# Editing a nanobody against HypA

The target is the bacterial hydrogenase maturation factor HypA: MHEMSIAQSILDIILQESGNHKVTRVLSVALKVGELSAVETESLRFCFEFLTKGTAAEGAQLDIERVQVTCRCQDCASDFTVKELTFSCPSCGSGKLEMLSGRELSVESFEAE

The starting nanobody, numbered sequentially along its chain: EVQLVESGGGLVQPGGSLRLSCAASGRRFRYGSKGWYRQAPGKGRELVAGIAGIGGSEGYADSVKGRFTISRDNAKNTLYLQMNSLRPEDTAVYYCAFSRNFLFDYSPSSIDYWGQGTLVTVSS

Modelled complex:
């Protein structure tokens, strides 16, 4: 997935919603980006800065929340954060896991004036 | 807020076809992941088909591959499911679903909005 395409989609959402609210300038955009979304965040910032030139969103800050990979063990029902991409239950060693988070890629909100 | 209204369900003979529609309110529907789920009596909701919010990649349950086609019309804010070669095991209530996540996560728990459902019955 290309960061340029993601940045364009983000900008489209923001400009479309800004048109409904008489926004003169977008100040910041809040994003959730999971560790397993395959998105390089600094590349995304660069693409967004490039695409926003000449728009109401020029200069807007991307506030990126990195969402950790979390799982639930299907054998012992423990919830835990996956560290260093180690997909085993730290309580019982099981590999039977349900992924609860870590694949997010979404626009949460934006601030505007 | 997104509101979803399904239509196009009904009674059809085995081997027949139906086209389901999901009319959506709210412009965020265009930019999120969306799909069709179904629930047969006594069973949980299962994925039928989905479209990712970015890139438009499509996913299908193995049981419907080659028979069902998901599509969208952004100008009409509408999601479709073309169902061909229908079988009795396709009998279920079909739900339109939307997630704000650009990546399609097939888990029902990742869905932000559900429609009320439309019944499809495949029977002689």
């Amino acid at each position: 997935m290309h960061e340029m395409s993601i940045a364009q989609s983000i900008l489209d959402i923001i400009l479309q919603e800004s048109g409904n609210h008489k926004v003169t300038r977008v100040l910041s955009v809040a994003l959730k980006v999971g560790e397993l979304s395959a998105v390089e965040t600094e590349s995304l910032r660069f693409c967004f800065e490039f695409l926003t030139k000449g728009t109401a969103a020029e200069g807007a800050q991307l506030d990126i929340e990195r969402v950790q990979v979390t799982c639930r063990c299907q054998d012992c029902a423990s919830d835990f954060t996956v560290k260093e991409l180690t997909f085993s239950c730290p309580s019982c060693g099981s590999g039977k896991l349900e992924m609860l988070s870590g694949r997010e890629l979404s626009v949460e909100s934006f601030e505007a004036e | 807020e997104v509101q979803l209204v399904e239509s196009g369900g009904g009674l059809v003979q085995p081997g027949g076809s139906l086209r389901l529609s999901c009319a959506a309110s709210g412009r965020r529907f265009r930019y999120g992941s969306k799909g069709w789920y179904r629930q047969a009596p006594g069973k949980g909701r299962e994925l039928v088909a989905g479209i990712a919010g970015i890139g438009g990649s499509e996913g299908y349950a193995d049981s419907v591959k080659g028979r069902f086609t998901i599509s969208r019309d952004n100008a009409k804010n509408t999601l479709y499911l073309q169902m061909n070669s229908l079988r009795p095991e396709d009998t279920a209530v079909y739900y339109c679903a939307f997630s704000r996540n650009f990546l399609f996560d097939y888990s029902p728990s990742s869905i932000d909005y559900w429609g009320q459902g439309t019944l499809v019955t495949v029977s002689s």

All structures and outcomes here are computed predictions, and none has been confirmed by experiment.

## Y31F and F102A

The binder's Tyr31 (CDR1) packs against target Asp12 and Ile13. Its Phe102 (CDR3) touches target Ser9, Ile13 and Leu105, with a backbone hydrogen bond to the last. What happens when both are trimmed?

Predicted binding is weaker, with no reliable pose. Losing a hydroxyl and a ring may leave the target's helix less well covered.

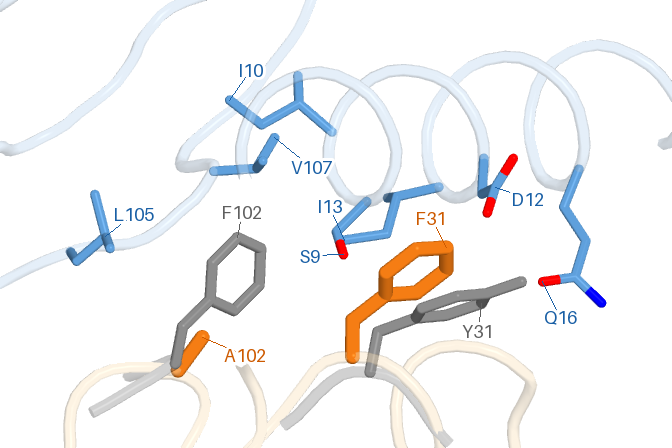
Y31F and F102A are overlaid on the earlier pose near target Asp12, Ile13 and Leu105, with old side chains gray, new ones orange and target residues blue. Each close-up shows one of several predicted models, with close polar atoms joined by dashes; some don't hold up in repeat predictions, and the text doesn't count them.

## R27Q, R28K and I54T

Binder Arg27 (CDR1) rests on target Gln16, Arg28 forms a salt bridge with target Glu17, and Ile54 (CDR2) meets target Ile6. How does editing all three play out?

The modelled interaction gets much weaker, and placement becomes uncertain. Lysine keeps its charge, but glutamine drops one and threonine offers less hydrophobic surface, either of which could matter.

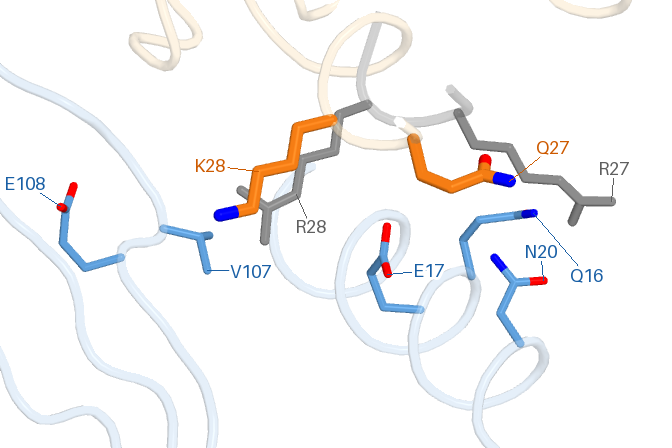
R27Q and R28K appear near target Gln16 and Glu17.

## R27Y and N101L

Binder Arg27 contacts target Gln16, while Asn101 (CDR3) hydrogen-bonds to the backbone of target Arg103 and Leu105 and touches Glu104. What do more hydrophobic replacements do?

They are predicted to be very harmful, leaving no dependable pose. Leucine's side chain cannot make hydrogen bonds, a plausible cause, though Tyr27 may contribute.

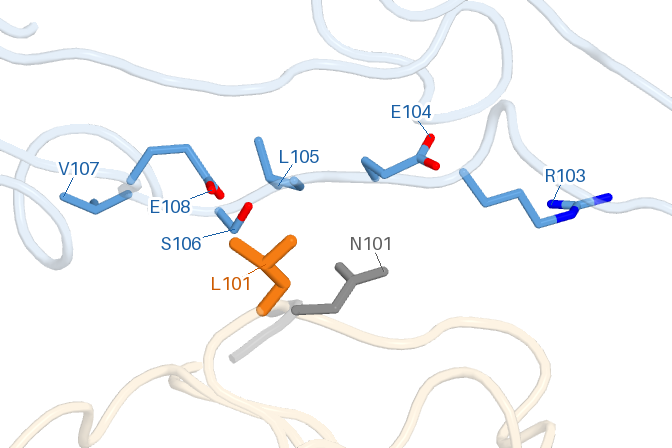
N101L is overlaid on the earlier pose beside target Arg103, Glu104 and Leu105.

## F102L and L103Y

Binder Phe102 spans target Ser9, Ile13 and Leu105, and binder Leu103 touches target Ser37 and Leu105. What if the aromatic ring moves one position along?

The exchange is predicted to be harmless, with no clear gain. Leu102 keeps only its packing and backbone bond with target Leu105. Tyr103 adds hydrogen bonds to target His2 and the Ser37 backbone and reaches Val39, perhaps offsetting the loss. The start remains the running best.

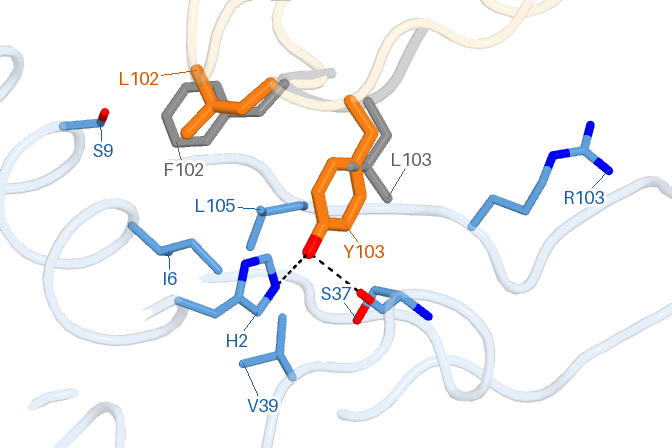
F102L and L103Y are shown with target His2, Ser37, Val39 and Leu105.

## R27K and Y31R

Binder Arg27 lies against target Gln16, and Tyr31 against target Asp12 and Ile13. How do lysine and arginine fare here?

Predicted binding weakens, and no pose is convincing. Arginine could in principle pair with Asp12, but may cover hydrophobic Ile13 less well than a ring does.

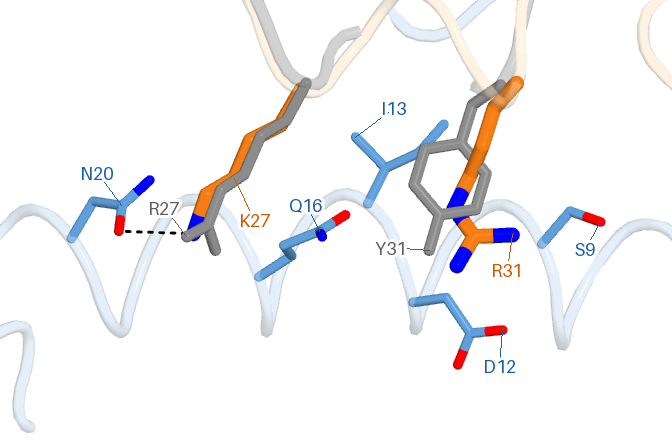
R27K and Y31R appear near target Asp12, Ile13 and Gln16.

## F102I and L103I

Binder Phe102 and Leu103 both touch target Leu105, and Phe102 also bonds to its backbone. What do two isoleucines do?

The modelled interaction gets weaker, without a settled pose. Isoleucine branches close to the backbone, which might hinder the loop's approach to the target strand.

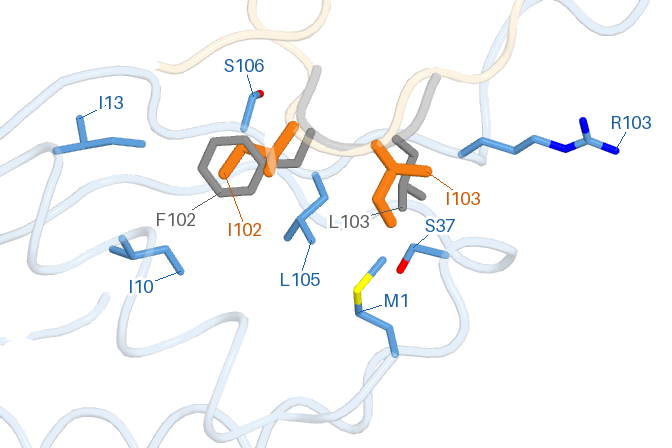
F102I and L103I are drawn with target Ile13, Ser37 and Leu105.

## R27G, R100Q and F102R

Binder Arg27 touches target Gln16, Arg100 (CDR3) forms a salt bridge with target Glu108, and Phe102 covers target Ser9, Ile13 and Leu105. What follows from rearranging the charges?

Predicted binding is far weaker, and the binder cannot be placed with confidence. Glutamine cannot keep the salt bridge, and Arg102 would bring charge to a hydrophobic patch. Any of the three edits could be responsible.

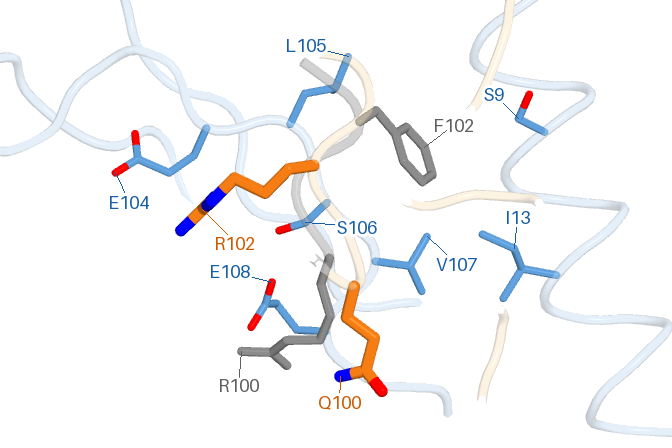
R100Q and F102R are overlaid on the earlier pose near target Ile13, Leu105 and Glu108.

## R100I and L103Q

Binder Arg100 pairs with target Glu108, and Leu103 sits against target Ser37 and Leu105. What if the first turns hydrophobic and the second polar?

This is predicted to be harmful, with no trustworthy pose. Each replacement seems less suited to its partner, acidic Glu108 or hydrophobic Leu105.

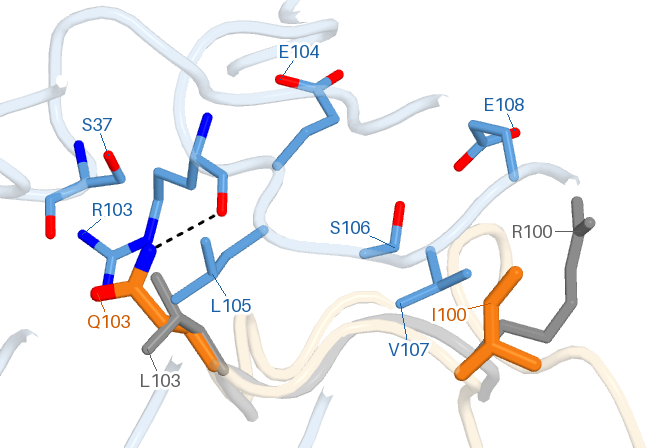
R100I and L103Q appear with target Ser37, Leu105 and Glu108.

## R30N and S107R

Neither binder Arg30 (CDR1) nor Ser107 (CDR3) touches the target consistently. What does editing them do?

The modelled interaction gets stronger, and this design becomes the running best. Arg107 hydrogen-bonds to the backbone of target Met99 and Leu100, while Asn30 makes no lasting contact. Arginine's reach probably helps, although the edits are not tested separately.

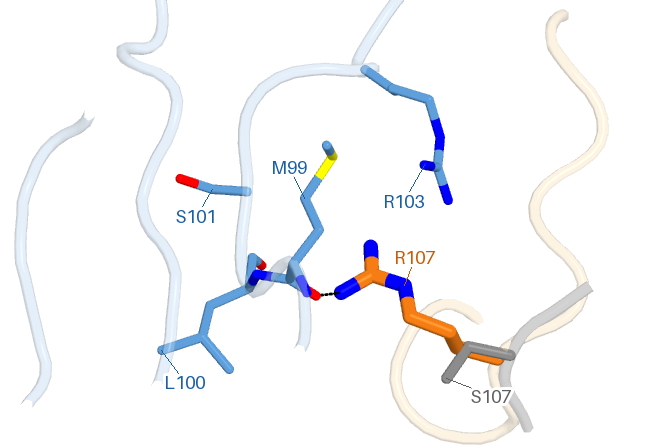
S107R is shown beside target Met99 and Leu100.

## R28G, F102M and R107S

In the running best, binder Arg28 lies on target Ile13, Phe102 covers target Ser9, Ile13 and Leu105, and Arg107 bonds to the backbone of target Met99 and Leu100. How do smaller side chains compare?

Predicted binding is weaker. Gly28 only grazes target Glu17, Met102 holds just Leu105, and Ser107 has no stable contact. The likely cost is contact lost with nothing to replace it.

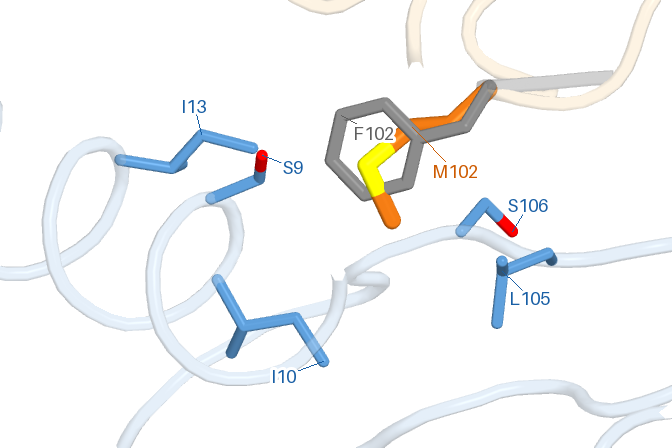
F102M appears near target Ser9, Ile13 and Leu105.

## R28F, R100K and F102G

Binder Arg28 touches target Ile13, Arg100 pairs with target Glu108, and Phe102 meets target Ser9, Ile13 and Leu105. What happens when CDR1 gains a ring, CDR3 loses one and lysine replaces Arg100?

Predicted binding is much stronger, making this the running best. The pose shifts, and Phe28 packs against target Ile13, Glu17, Val107, Ser109 and Phe110, with a backbone hydrogen bond to Glu17. Lys100 keeps the salt bridge, and Gly102 the backbone bond.

Binder Asn30 now hydrogen-bonds to target Gln16, and Tyr31 gains target Ile10 and a bond to the Leu105 backbone. Binder Arg27, Tyr31 and Leu103 leave target Gln16, Asp12 and Ser37, respectively. Glycine may make room for CDR1's rings to settle between helix and strand, but no single edit can take the credit.

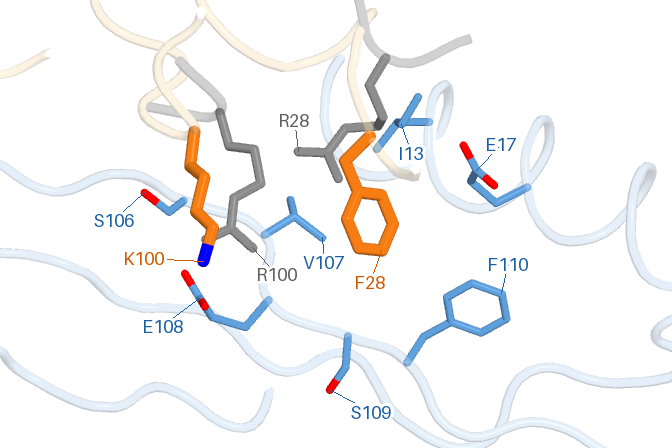
R28F and R100K are drawn with target Ile13, Glu17, Val107, Glu108 and Phe110.

## R27K and L103K

Binder Arg27 now rests on target Glu17, and Leu103 on target Leu105. What do two lysines do?

The modelled interaction gets far weaker and loses its defined pose. A charge beside hydrophobic Leu105 is one suspect, though Lys27 may also fit poorly.

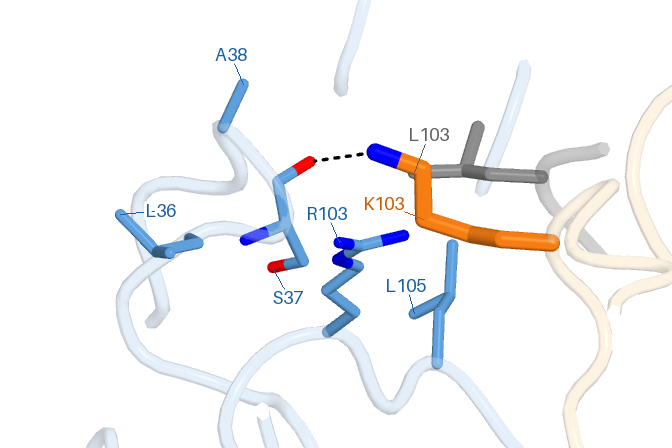
L103K appears near target Ser37, Arg103 and Leu105.

## R27S and G102D

Binder Arg27 contacts target Glu17, while Gly102 bonds backbone to backbone with target Leu105. How do serine and aspartate fare?

They are predicted to be very harmful, and no reliable pose emerges. Aspartate may crowd the closely approaching backbones with a charged group, while serine lacks arginine's reach.

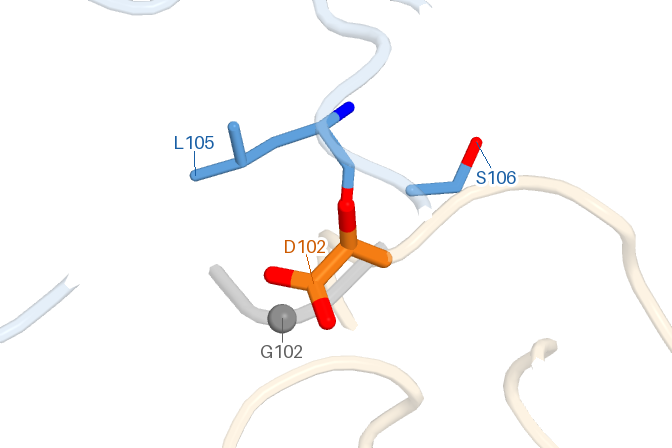
G102D is shown beside target Leu105 and Ser106.

## R27N, K100M and L103A

Binder Arg27, Lys100 and Leu103 meet target Glu17, Glu108 and Leu105, respectively. What if two charges go and the leucine shrinks?

Predicted binding becomes far weaker, with placement uncertain. Methionine approaches lysine in length but cannot form its salt bridge, and alanine offers little packing, so several losses may add up.

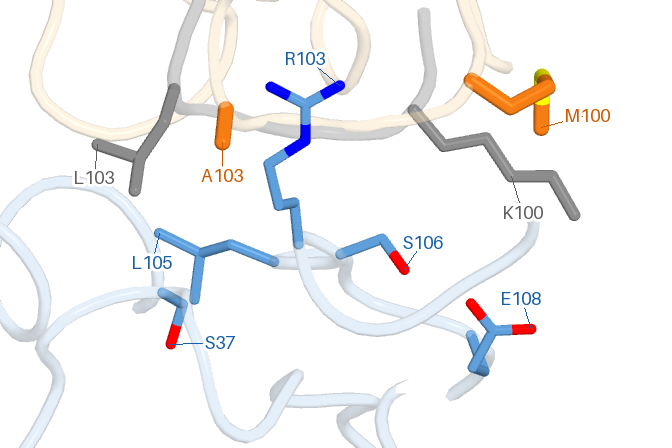
K100M and L103A appear with target Leu105 and Glu108.

## F28M, K100R and R107S

Binder Phe28 sits among target Ile13, Glu17, Val107, Ser109 and Phe110. Lys100 pairs with target Glu108, and Arg107 now just brushes target Met99. What does methionine do alongside two reversions?

The modelled interaction gets much weaker, with no credible pose. Arginine at 100 made the salt bridge earlier and Arg107 has little contact to lose, so suspicion falls mainly on the missing ring.

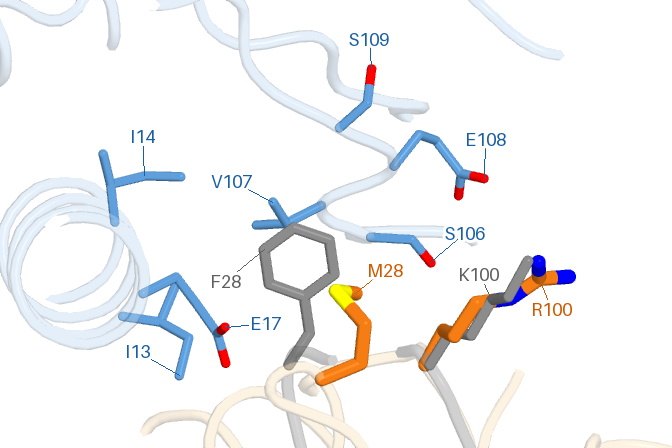
F28M and K100R are overlaid on the earlier pose near target Ile13, Val107 and Glu108.

## N30S and I54L

Binder Asn30 hydrogen-bonds to target Gln16, and Ile54 packs against target Ile6 and Leu105. How much do these conservative edits matter?

Predicted binding is weaker. Ser30 only skims target Ile13 and Gln16, and Leu54 keeps Leu105 but loses Ile6. Binder Leu103 regains target Ser37, apparently too little to compensate.

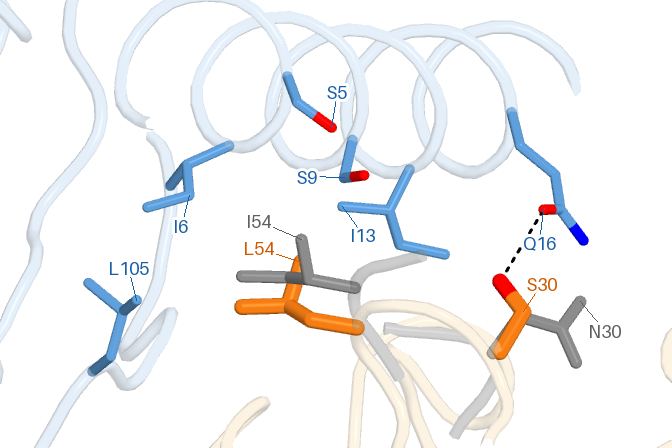
N30S and I54L are drawn with target Ile6, Gln16 and Leu105.

## R27H and N101Q

Binder Arg27 touches target Glu17, and Asn101 bonds to the backbone of target Arg103 and Leu105. What do histidine and a longer amide do?

The pair is predicted to be very harmful, leaving the pose unresolved. Glutamine's extra carbon may misalign the hydrogen bonds, though His27 could share the blame.

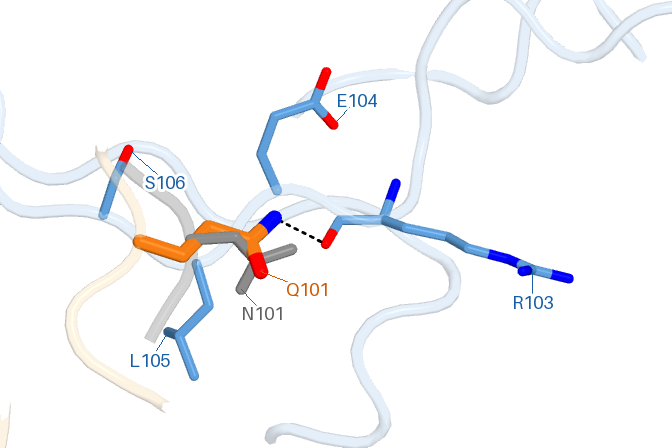
N101Q appears beside target Arg103, Glu104 and Leu105.

## What HypA wants from a binder

The best design overall carries R28F, R30N, R100K, F102G and S107R: EVQLVESGGGLVQPGGSLRLSCAASGRFFNYGSKGWYRQAPGKGRELVAGIAGIGGSEGYADSVKGRFTISRDNAKNTLYLQMNSLRPEDTAVYYCAFSKNGLFDYRPSSIDYWGQGTLVTVSS

Its predicted binding is much stronger than the start's, with moderate confidence in the interface.

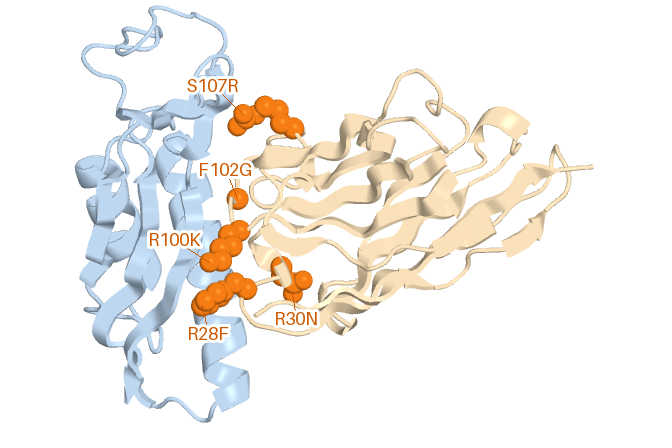
The final complex shows the target in pale blue, the binder in pale orange and the changed side chains as orange spheres.

The predictions favor aromatic rings at binder positions 28 and 31, covering target Ile10, Ile13, Val107 and Phe110. Along the target's strand, they favor a positive charge at binder 100 for Glu108, Asn101 for backbone hydrogen bonds, and Gly102 when paired with Phe28. Binder Ile54 and Leu103 supply hydrophobic contact around target Leu105, while Asn30 reaches target Gln16. Binder Arg107 arrives with a predicted gain but has little contact in the end.

The predictions argue against neutralizing binder position 100, replacing Asn101, or putting charge at 102 or 103. Every design replacing binder Arg27 also has weaker predicted binding. Since edits always come in groups, each of these preferences remains an inference.